Seventeen Mutants of a Nanobody Against an SCP2 Domain-Containing Protein

The target is an SCP2 domain-containing protein from Acidimicrobiales, possibly shown here as only one of its domains.

Target sequence: METLVQRFVNAGKLCRDDEQFRRSTEFWTGALRVGVGGQSVIYRIESGQLVSVTQTANVVKEGDNEFGFEASDATWRNLLAGPTDATTKISANWVGDLTRTGDRAAYWRHYPAMRRLLELMPE

Starting nanobody, numbered straight along the chain: QVQLVESGGGLVQAGGSLRLSCAASGRTSGIFISGWFRQAPGKEREFVAVVLVSSGITDYAHSVKGRFTISRDNAKNTVYLQMNSLKPEDTAVYYCAVFQYDRSGLLEIYWGQGTQVTVSS

The two are predicted to dock like this:
């Protein structure tokens, strides 16, 4: 059975070949982090190119143009389920133990890229 | 296509107030977030405030929280930014933004032309 962390890693592979994701990141050099329990998946972007997808257990601090969000496995599974999409739930702050981190301006500036990643999550 | 028209900018003394408006017209279906960003000379465009259309939930940049209030009239497709206790560092061009799905289902951010706000000391 595929772990949620592995599903996020696999979503990154789909993003690499996705035209909508490429266009959403065209003017972004930075990173997106998704934290699941004690693990992070980091998506590094250079002007429309997803240059790496890295899994780490280390503490990650986002710099300028980098943002992230983290939650327990249970919260992520709840976010990804049902008819209301995860991005809307995250933007509304009505989700369990989810925490938004890093550059808040980058979060809103690159919101379409974040949404596309979540749309490409395998079920 | 959606069209955004901003108004309400101007020159104001420090400590004063201004109210910005942004009316959306044309293709307005699928707007689910409205907001304001600003750009001062020599700086990157920074987040100010957003409101979620359906829930009314808001989010603010730390530098404006408690002084600025975003609101939306859903019937008029108009978002407002009430700016109180203005400071010289609030001087910028303020841009309206809407997050909207296009006909292909792609999420896009659309920007207004901007309105100048100048706060003198």
């Amino acid at each position: 059975m595929e772990t949620l962390v592995q599903r996020f890693v696999n979503a990154g592979k789909l993003c690499r070949d996705d035209e909508q994701f490429r266009r959403s990141t065209e003017f972004w050099t930075g990173a997106l982090r998704v934290g699941v329990g004690g693990q992070s998946v980091i998506y590094r972007i250079e002007s429309g190119q997803l240059v790496s997808v890295t899994q780490t257990a280390n503490v990650v601090k986002e710099g300028d143009n980098e943002f992230g969000f983290e939650a327990s496995d249970a919260t992520w599974r709840n976010l990804l389920a049902g008819p209301t999409d995860a991005t809307t739930k995250i933007s509304a702050n009505w989700v369990g133990d989810l925490t938004r981190t890093g550059d808040r301006a980058a979060y809103w500036r690159h919101y379409p890229a974040m949404r596309r990643l979540l749309e490409l999550m395998p079920e | 296509q959606v069209q955004l028209v901003e108004s309400g900018g101007g020159l104001v003394q420090a400590g004063g107030s201004l109210r910005l408006s942004c009316a959306a017209s044309g293709r307005t279906s699928g707007i689910f977030i409205s907001g304001w960003f600003r750009q001062a000379p020599g700086k990157e465009r920074e987040f100010v405030a957003v409101v979620l259309v359906s829930s009314g939930i808001t989010d603010y940049a730390h530098s404006v929280k408690g002084r600025f209030t975003i609101s939306r009239d859903n019937a008029k497709n108009t978002v407002y930014l009430q700016m109180n206790s203005l400071k010289p560092e609030d001087t910028a061009v303020y841009y309206c933004a809407v997050f909207q799905y296009d006909r292909s289902g792609l999420l896009e951010i659309y920007w207004g032309q901007g309105t100048q706000v100048t706060v003198s000391s």

Every structure and every binding outcome below is computed by a model; none has been measured.

1. In the binder's CDR3 loop, Phe99 rests on the target's Trp108 and Tyr111, while Leu107 covers the target's Tyr111, Pro112 and Arg115. Would tryptophan in place of Phe99, together with aspartate in place of Leu107, be a step backward for this binder? Yes, binding is predicted to worsen, and the starting design remains the running best. The model settles on no reliable placement for this mutant, so its new contacts can't be read. Putting a charge where a greasy side chain sat is one plausible cost, but the pair leaves the blame unassigned.

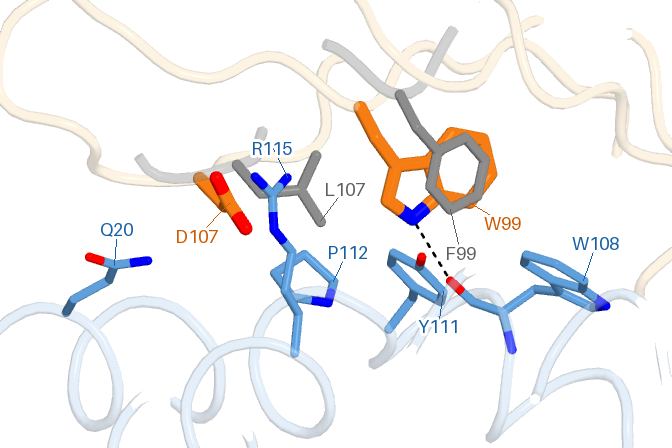
Tryptophan in place of Phe99 and aspartate in place of Leu107, old side chains gray and new ones orange, near the target's Trp108, Tyr111, Pro112 and Arg115 in blue. Dashes in these pictures mark polar contacts in a single prediction; some don't hold up in repeat predictions, and the text doesn't count them.

2. Ile57, in the binder's CDR2, sits against the target's Ala92, and Leu107 is again the greasy cover over Tyr111, Pro112 and Arg115. Sort tryptophan in place of Ile57, joined by glutamine in place of Leu107, into one of three bins: stronger binder, weaker binder, or no change. Weaker binder, by a wide margin, the model predicts, so the running best is unchanged. Again the pose is too uncertain to interpret. Glutamine is polar, which may suit that greasy patch poorly, though tryptophan arrives at the same time.

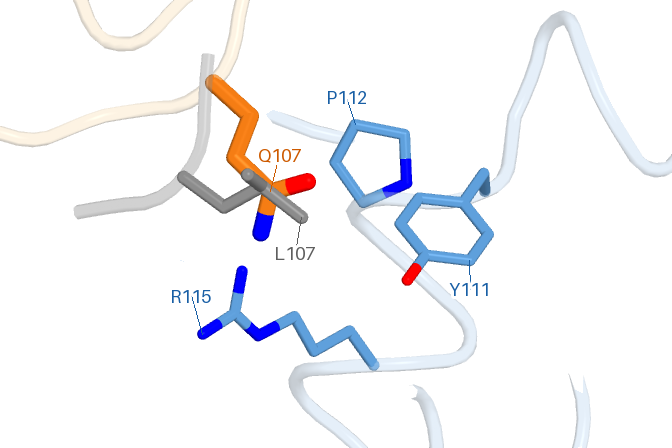
Glutamine in place of Leu107, beside the target's Tyr111, Pro112 and Arg115.

3. The binder's Asp59, in CDR2, forms salt bridges with the target's Arg100 and Arg104, and also hydrogen-bonds to Trp108. Its neighbor Ile57 touches Ala92. Is alanine in place of Asp59, combined with valine in place of Ile57, harmful or helpful? Harmful, apparently: predicted binding falls sharply, and the mutant is dropped. No trustworthy pose comes with it. Alanine has no charge to offer two arginines, which probably matters, although the valine replacement can't be cleared on this evidence.

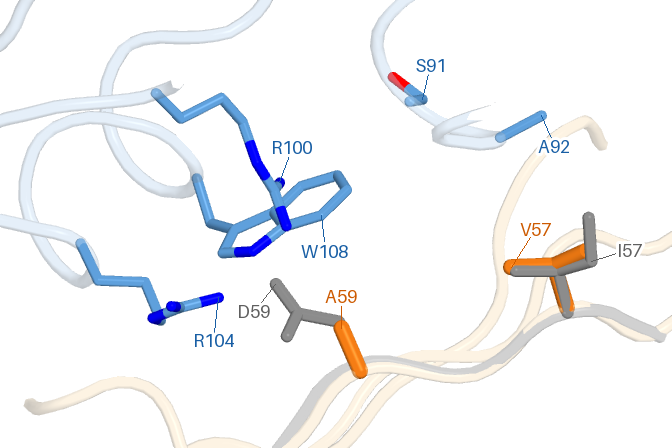
Alanine in place of Asp59 and valine in place of Ile57, laid onto the earlier design's pose, near the target's Ala92, Arg100, Arg104 and Trp108.

4. Back to Phe99, whose ring lies against the target's Trp108 and Tyr111. How would tyrosine in place of Phe99, alone this time, change the binder's engagement with the target? It is predicted to strengthen engagement, and this mutant becomes the running best. Tyr99 still rests on Tyr111, and its side chain now hydrogen-bonds to the backbone of Trp108. Elsewhere, the binder's Phe32 picks up contact with the target's Arg115. The likely reason is that tyrosine keeps the aromatic ring and adds a polar hydroxyl.

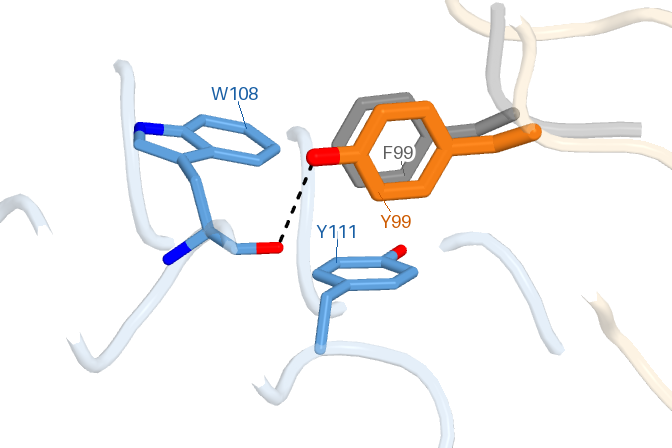
Tyrosine in place of Phe99, with the target's Trp108 and Tyr111.

5. Ile33, in the binder's CDR1, nestles against the target's Trp108 and Tyr111. Ser104, in CDR3, makes only slight contact with the target's Gln20. In which direction does arginine in place of Ile33, along with tyrosine in place of Ser104, push binding? Downward, and steeply, according to the model; the running best stands. No dependable new contacts emerge. Arginine brings a positive charge to a spot where a greasy side chain met two aromatic residues, a plausible penalty, but the tyrosine replacement may share in it.

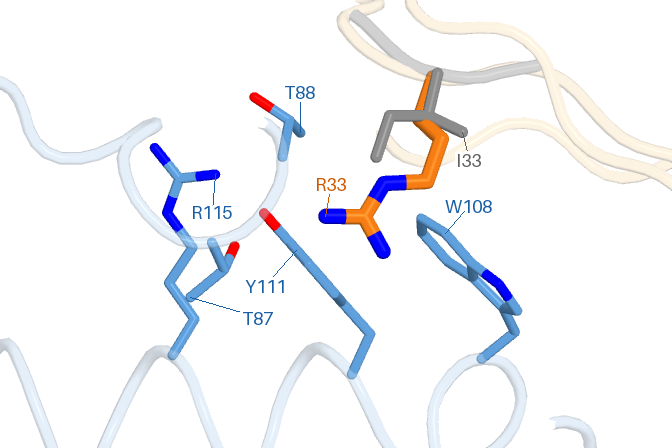
Arginine in place of Ile33, laid onto the earlier design's pose, near the target's Trp108, Tyr111 and Arg115.

6. In the running best, the binder's Phe32 (CDR1) lies on the target's Tyr111 and Arg115, and Glu108 (CDR3) forms a salt bridge with the target's Arg23. Would glutamate in place of Phe32, paired with aspartate in place of Glu108, be a step backward? No, a step forward, by the model's prediction, and both replacements are carried into the new running best. Glu32 hydrogen-bonds to Tyr111 and forms a salt bridge with Arg115. Asp108, by contrast, now only grazes Pro112, while Tyr99 gains contact with that same proline. A negative charge facing Arg115 may explain the gain, though the two replacements were never separated.

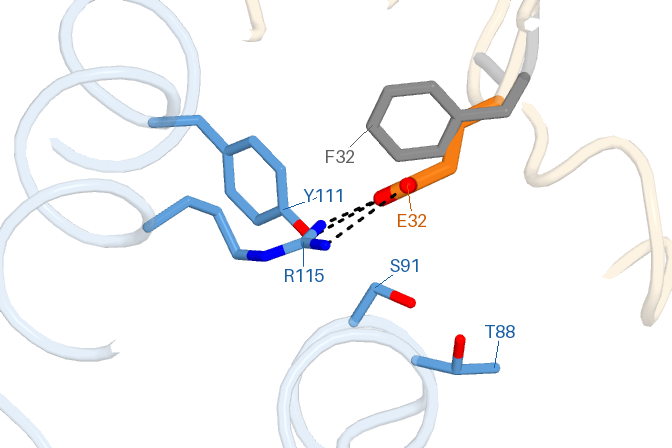
Glutamate in place of Phe32, with the target's Tyr111 and Arg115.

7. Val50, in CDR2, sits on the target's Trp108; Ile57 has only a light touch on Ala92 and Trp94. Sort leucine in place of Val50, together with valine in place of Ile57, into one of three bins: stronger binder, weaker binder, or no change. Weaker binder, and much weaker, the model expects, so neither replacement is kept. The pose is unreliable, and the contacts do not explain why two such modest swaps, each greasy for greasy, should cost so much.

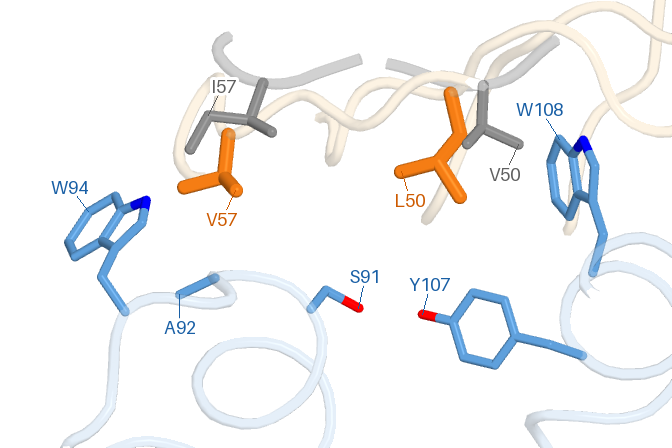
Leucine in place of Val50 and valine in place of Ile57, near the target's Ala92, Trp94 and Trp108.

8. Tyr99 now hydrogen-bonds to the backbone of the target's Trp108 and rests on Trp108, Tyr111 and Pro112. Is phenylalanine in place of Tyr99 harmful or helpful? Harmful, apparently: binding is predicted to be weaker, and tyrosine stays in the running best. Phe99 still covers Tyr111 and Pro112, but the hydrogen bond and the packing on Trp108 are gone. Since phenylalanine differs from tyrosine only by lacking the hydroxyl, that group is probably what is missed.

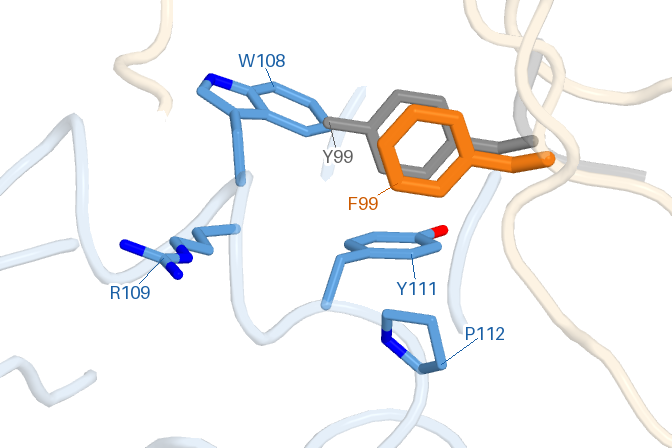
Phenylalanine in place of Tyr99, with the target's Trp108, Tyr111 and Pro112.

9. Ile57 still grazes the target's Ala92 and Trp94, and Gly105, in CDR3, has no steady contact with the target. How would leucine in place of Ile57, plus glutamate in place of Gly105, change the binder's engagement? It leaves predicted engagement about the same, and the running best is retained. Leu57 sits more fully on Ala92 and Trp94, while Glu105 finds no lasting partner. The fuller contact brings no visible gain, and the contacts don't say why.

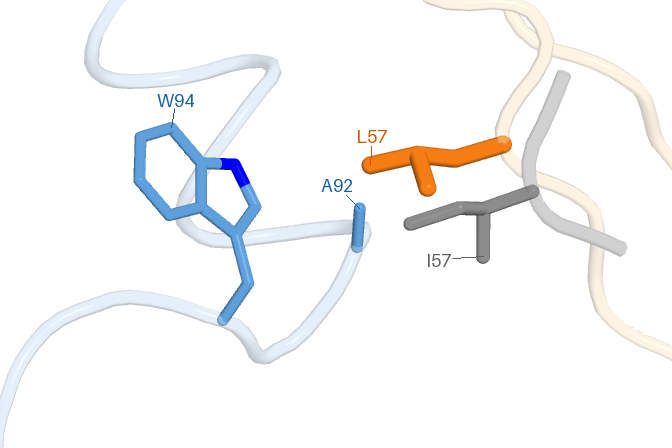
Leucine in place of Ile57, with the target's Ala92 and Trp94.

10. Tyr99 keeps its hydrogen bond to the backbone of Trp108 and its packing on the target's Trp108, Tyr111 and Pro112. In which direction does valine in place of Tyr99 push binding? Far downward, the model predicts, and the running best holds. Val99 merely brushes Tyr111 and Pro112. Leu52 gains contact with Trp108 and Leu106 with Arg23, but Ile109 loses its hold on Pro112. Valine has neither ring nor hydroxyl, so it probably leaves too much of this site unfilled.

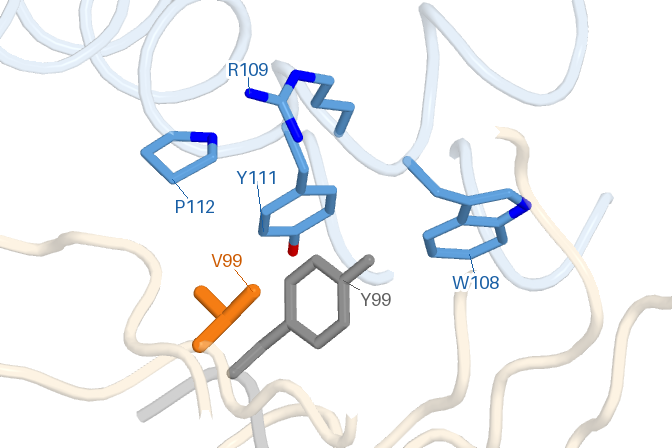
Valine in place of Tyr99, with the target's Trp108, Tyr111 and Pro112.

11. Ile109, near the end of the binder's CDR3, rests on the target's Pro112. Would arginine in place of Ile109 be a step backward? Yes, predicted binding worsens greatly, and isoleucine remains in the running best. The new side chain does find partners: it hydrogen-bonds to the backbone of the target's Trp108 and Arg109, and lies against that Arg109. The contact with Pro112 disappears, however. Perhaps a charged side chain is a poor substitute for a greasy one here, even with new hydrogen bonds.

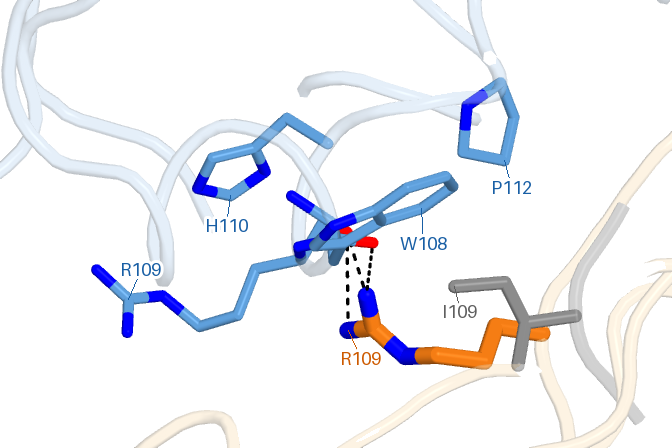
Arginine in place of Ile109, with the target's Trp108, Arg109 and Pro112.

12. Asp59 still bridges the target's Arg100 and Arg104 and hydrogen-bonds to Trp108, and Leu106, in CDR3, sits on the target's Gln20. Sort arginine in place of Asp59, with methionine in place of Leu106, into one of three bins: stronger binder, weaker binder, or no change. Weaker binder, drastically so in the model, and the running best is untouched. Arg59 hydrogen-bonds to the backbone of Ala92 and packs on Ala92 and Trp108, but its positive charge lies close to the target's Arg100. Met106 actually adds contact with Arg23, and the binder's Arg45 gains a backbone hydrogen bond to the target's Arg109. The reversed charge at position 59 is the likelier fault, though not an isolated one.

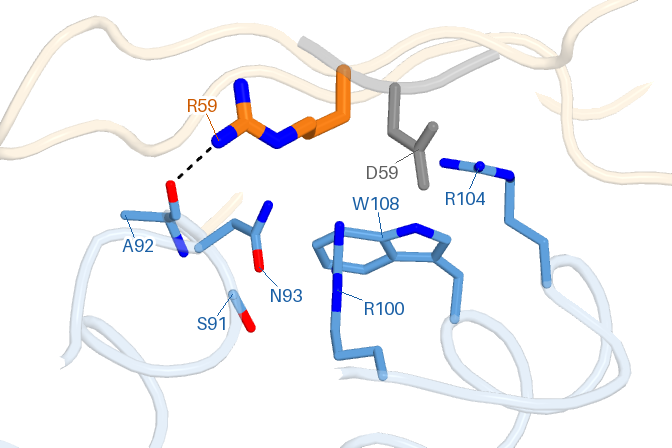
Arginine in place of Asp59, with the target's Ala92, Arg100, Arg104 and Trp108.

13. Ile57 has little to lose, with its light touch on the target's Ala92 and Trp94. Is threonine in place of Ile57 harmful or helpful? Neither, apparently: predicted binding is about the same, and the running best keeps isoleucine. Thr57 makes no steady contact with the target. The faint contact it gives up was probably contributing little.

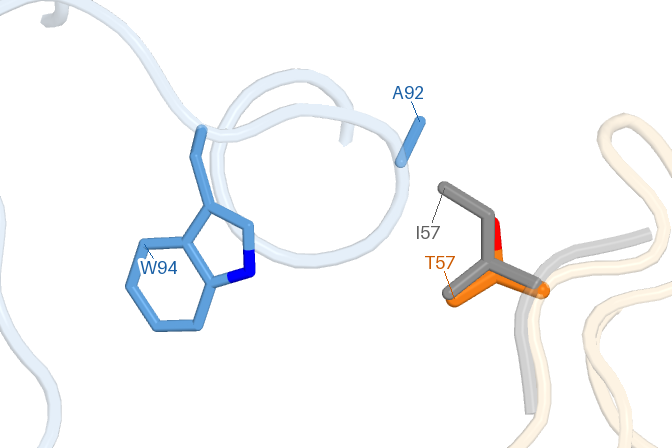
Threonine in place of Ile57, near the target's Ala92 and Trp94.

14. Asp59 holds its salt bridges to the target's Arg100 and Arg104 and its hydrogen bond to Trp108. How would serine in place of Asp59, with nothing else altered, change the binder's engagement? It is predicted to weaken engagement severely, so aspartate stays. Ser59 keeps only its packing on Trp108. Serine is polar but uncharged, which suggests that the negative charge is what the two arginines require.

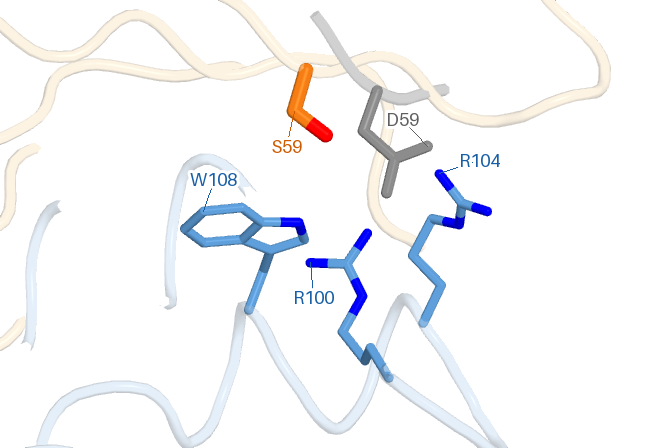
Serine in place of Asp59, with the target's Arg100, Arg104 and Trp108.

15. Ile57 grazes Ala92 and Trp94, and Leu106 rests on the target's Gln20. In which direction does tryptophan in place of Ile57, together with phenylalanine in place of Leu106, push binding? Upward, the model predicts, and both replacements enter the running best. Trp57 covers the target's Ser91, Ala92 and Trp108, and Phe106 spans Gln20 and Arg23. Larger aromatic side chains probably bury more of the target's surface, but how the benefit divides between them is unknown.

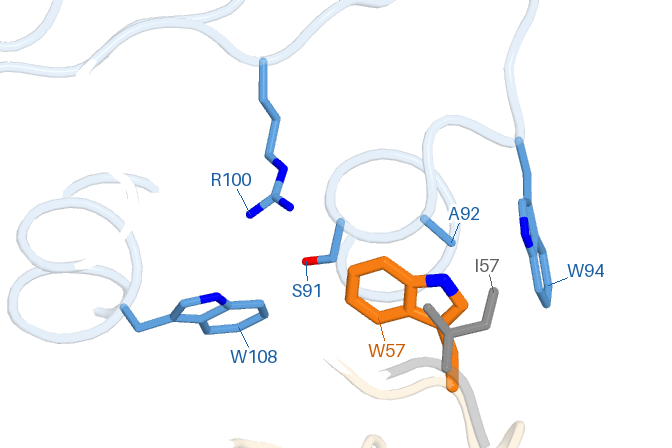
Tryptophan in place of Ile57, with the target's Ser91, Ala92 and Trp108.

16. Phe106 now lies on the target's Gln20 and Arg23, and Ile109 on Pro112. Would tryptophan in place of Phe106, alongside glycine in place of Ile109, be a step backward? Yes, a long one by prediction, and the running best is kept. The model offers no clear pose. Glycine has no side chain to cover Pro112, which may account for some of the loss, while the effect of the larger ring at 106 stays unresolved.

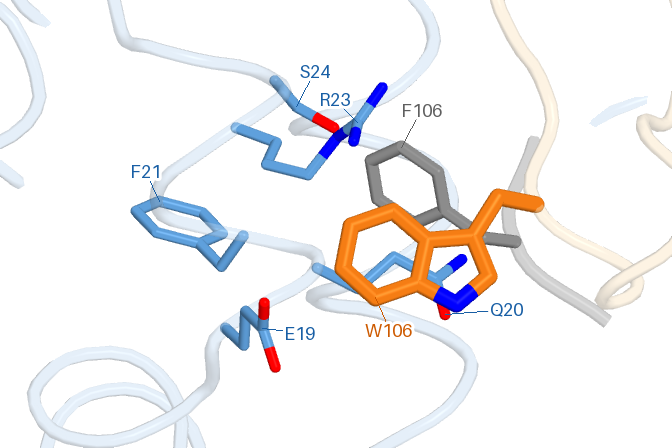
Tryptophan in place of Phe106, near the target's Gln20 and Arg23.

17. Ser54 and Ser55 sit side by side in the binder's CDR2, the first brushing the target's Thr88, the second packed on Trp94. Sort threonine in place of Ser54, with asparagine in place of Ser55, into one of three bins: stronger binder, weaker binder, or no change. No change to speak of, by the model's estimate, and the serines remain. Thr54 still just brushes Thr88, while Asn55 loses steady contact. The packing on Trp94 may therefore matter little.

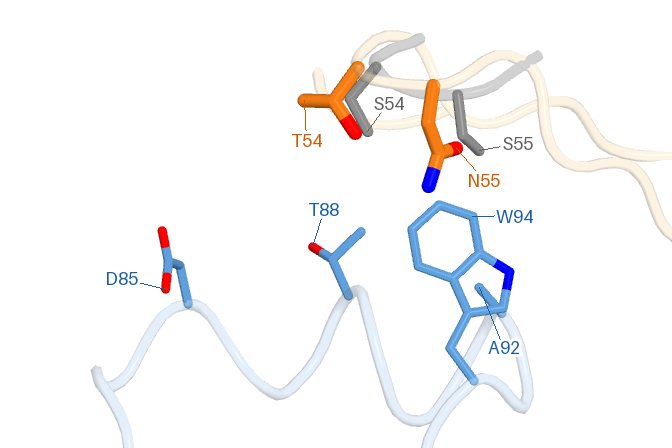
Threonine in place of Ser54 and asparagine in place of Ser55, near the target's Thr88, Ala92 and Trp94.

The overall best is thus the mutant from the fifteenth trial, predicted to bind far better than the starting design. It carries five replacements: glutamate at 32, tryptophan at 57, tyrosine at 99, phenylalanine at 106 and aspartate at 108.

Final nanobody: QVQLVESGGGLVQAGGSLRLSCAASGRTSGIEISGWFRQAPGKEREFVAVVLVSSGWTDYAHSVKGRFTISRDNAKNTVYLQMNSLKPEDTAVYYCAVYQYDRSGFLDIYWGQGTQVTVSS

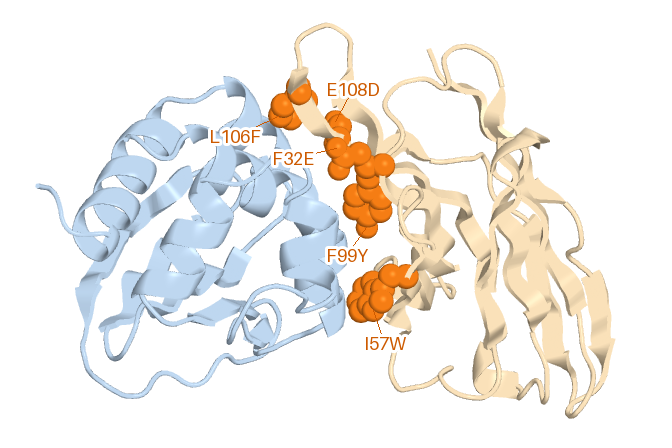
The whole final complex, target pale blue and binder pale orange, with the side chains that differ from the start as orange spheres.

What does this target want from a binder? The predictions favor, above all, a negative charge at binder position 59, facing the target's Arg100 and Arg104. Serine alone is costly there, and the alanine and arginine mutants, though paired with other changes, agree. At position 99 they favor tyrosine, an aromatic ring with a hydroxyl, over Trp108 and Tyr111: phenylalanine is weaker and valine much weaker, while tryptophan was tried only alongside another change.

Position 109 appears to need a greasy side chain against Pro112, since arginine alone does great harm. Leucine at 107 and isoleucine at 33 look worth keeping for similar reasons, but the polar or charged replacements there always came with a partner. Valine at 50 also seems best left alone, with the same doubt.

Glutamate at 32, which pairs with Arg115, and large aromatics at 57 and 106 belong to predicted improvements, yet none was tested by itself. Position 57 is otherwise forgiving, as threonine there changes little, and so are the serines at 54 and 55.

What the predictions advise against is placing positive charge next to the target's arginines, or giving up greasy cover over Trp108, Tyr111 and Pro112. New contacts alone are no guarantee: arginine at 109 gains hydrogen bonds and still fares far worse.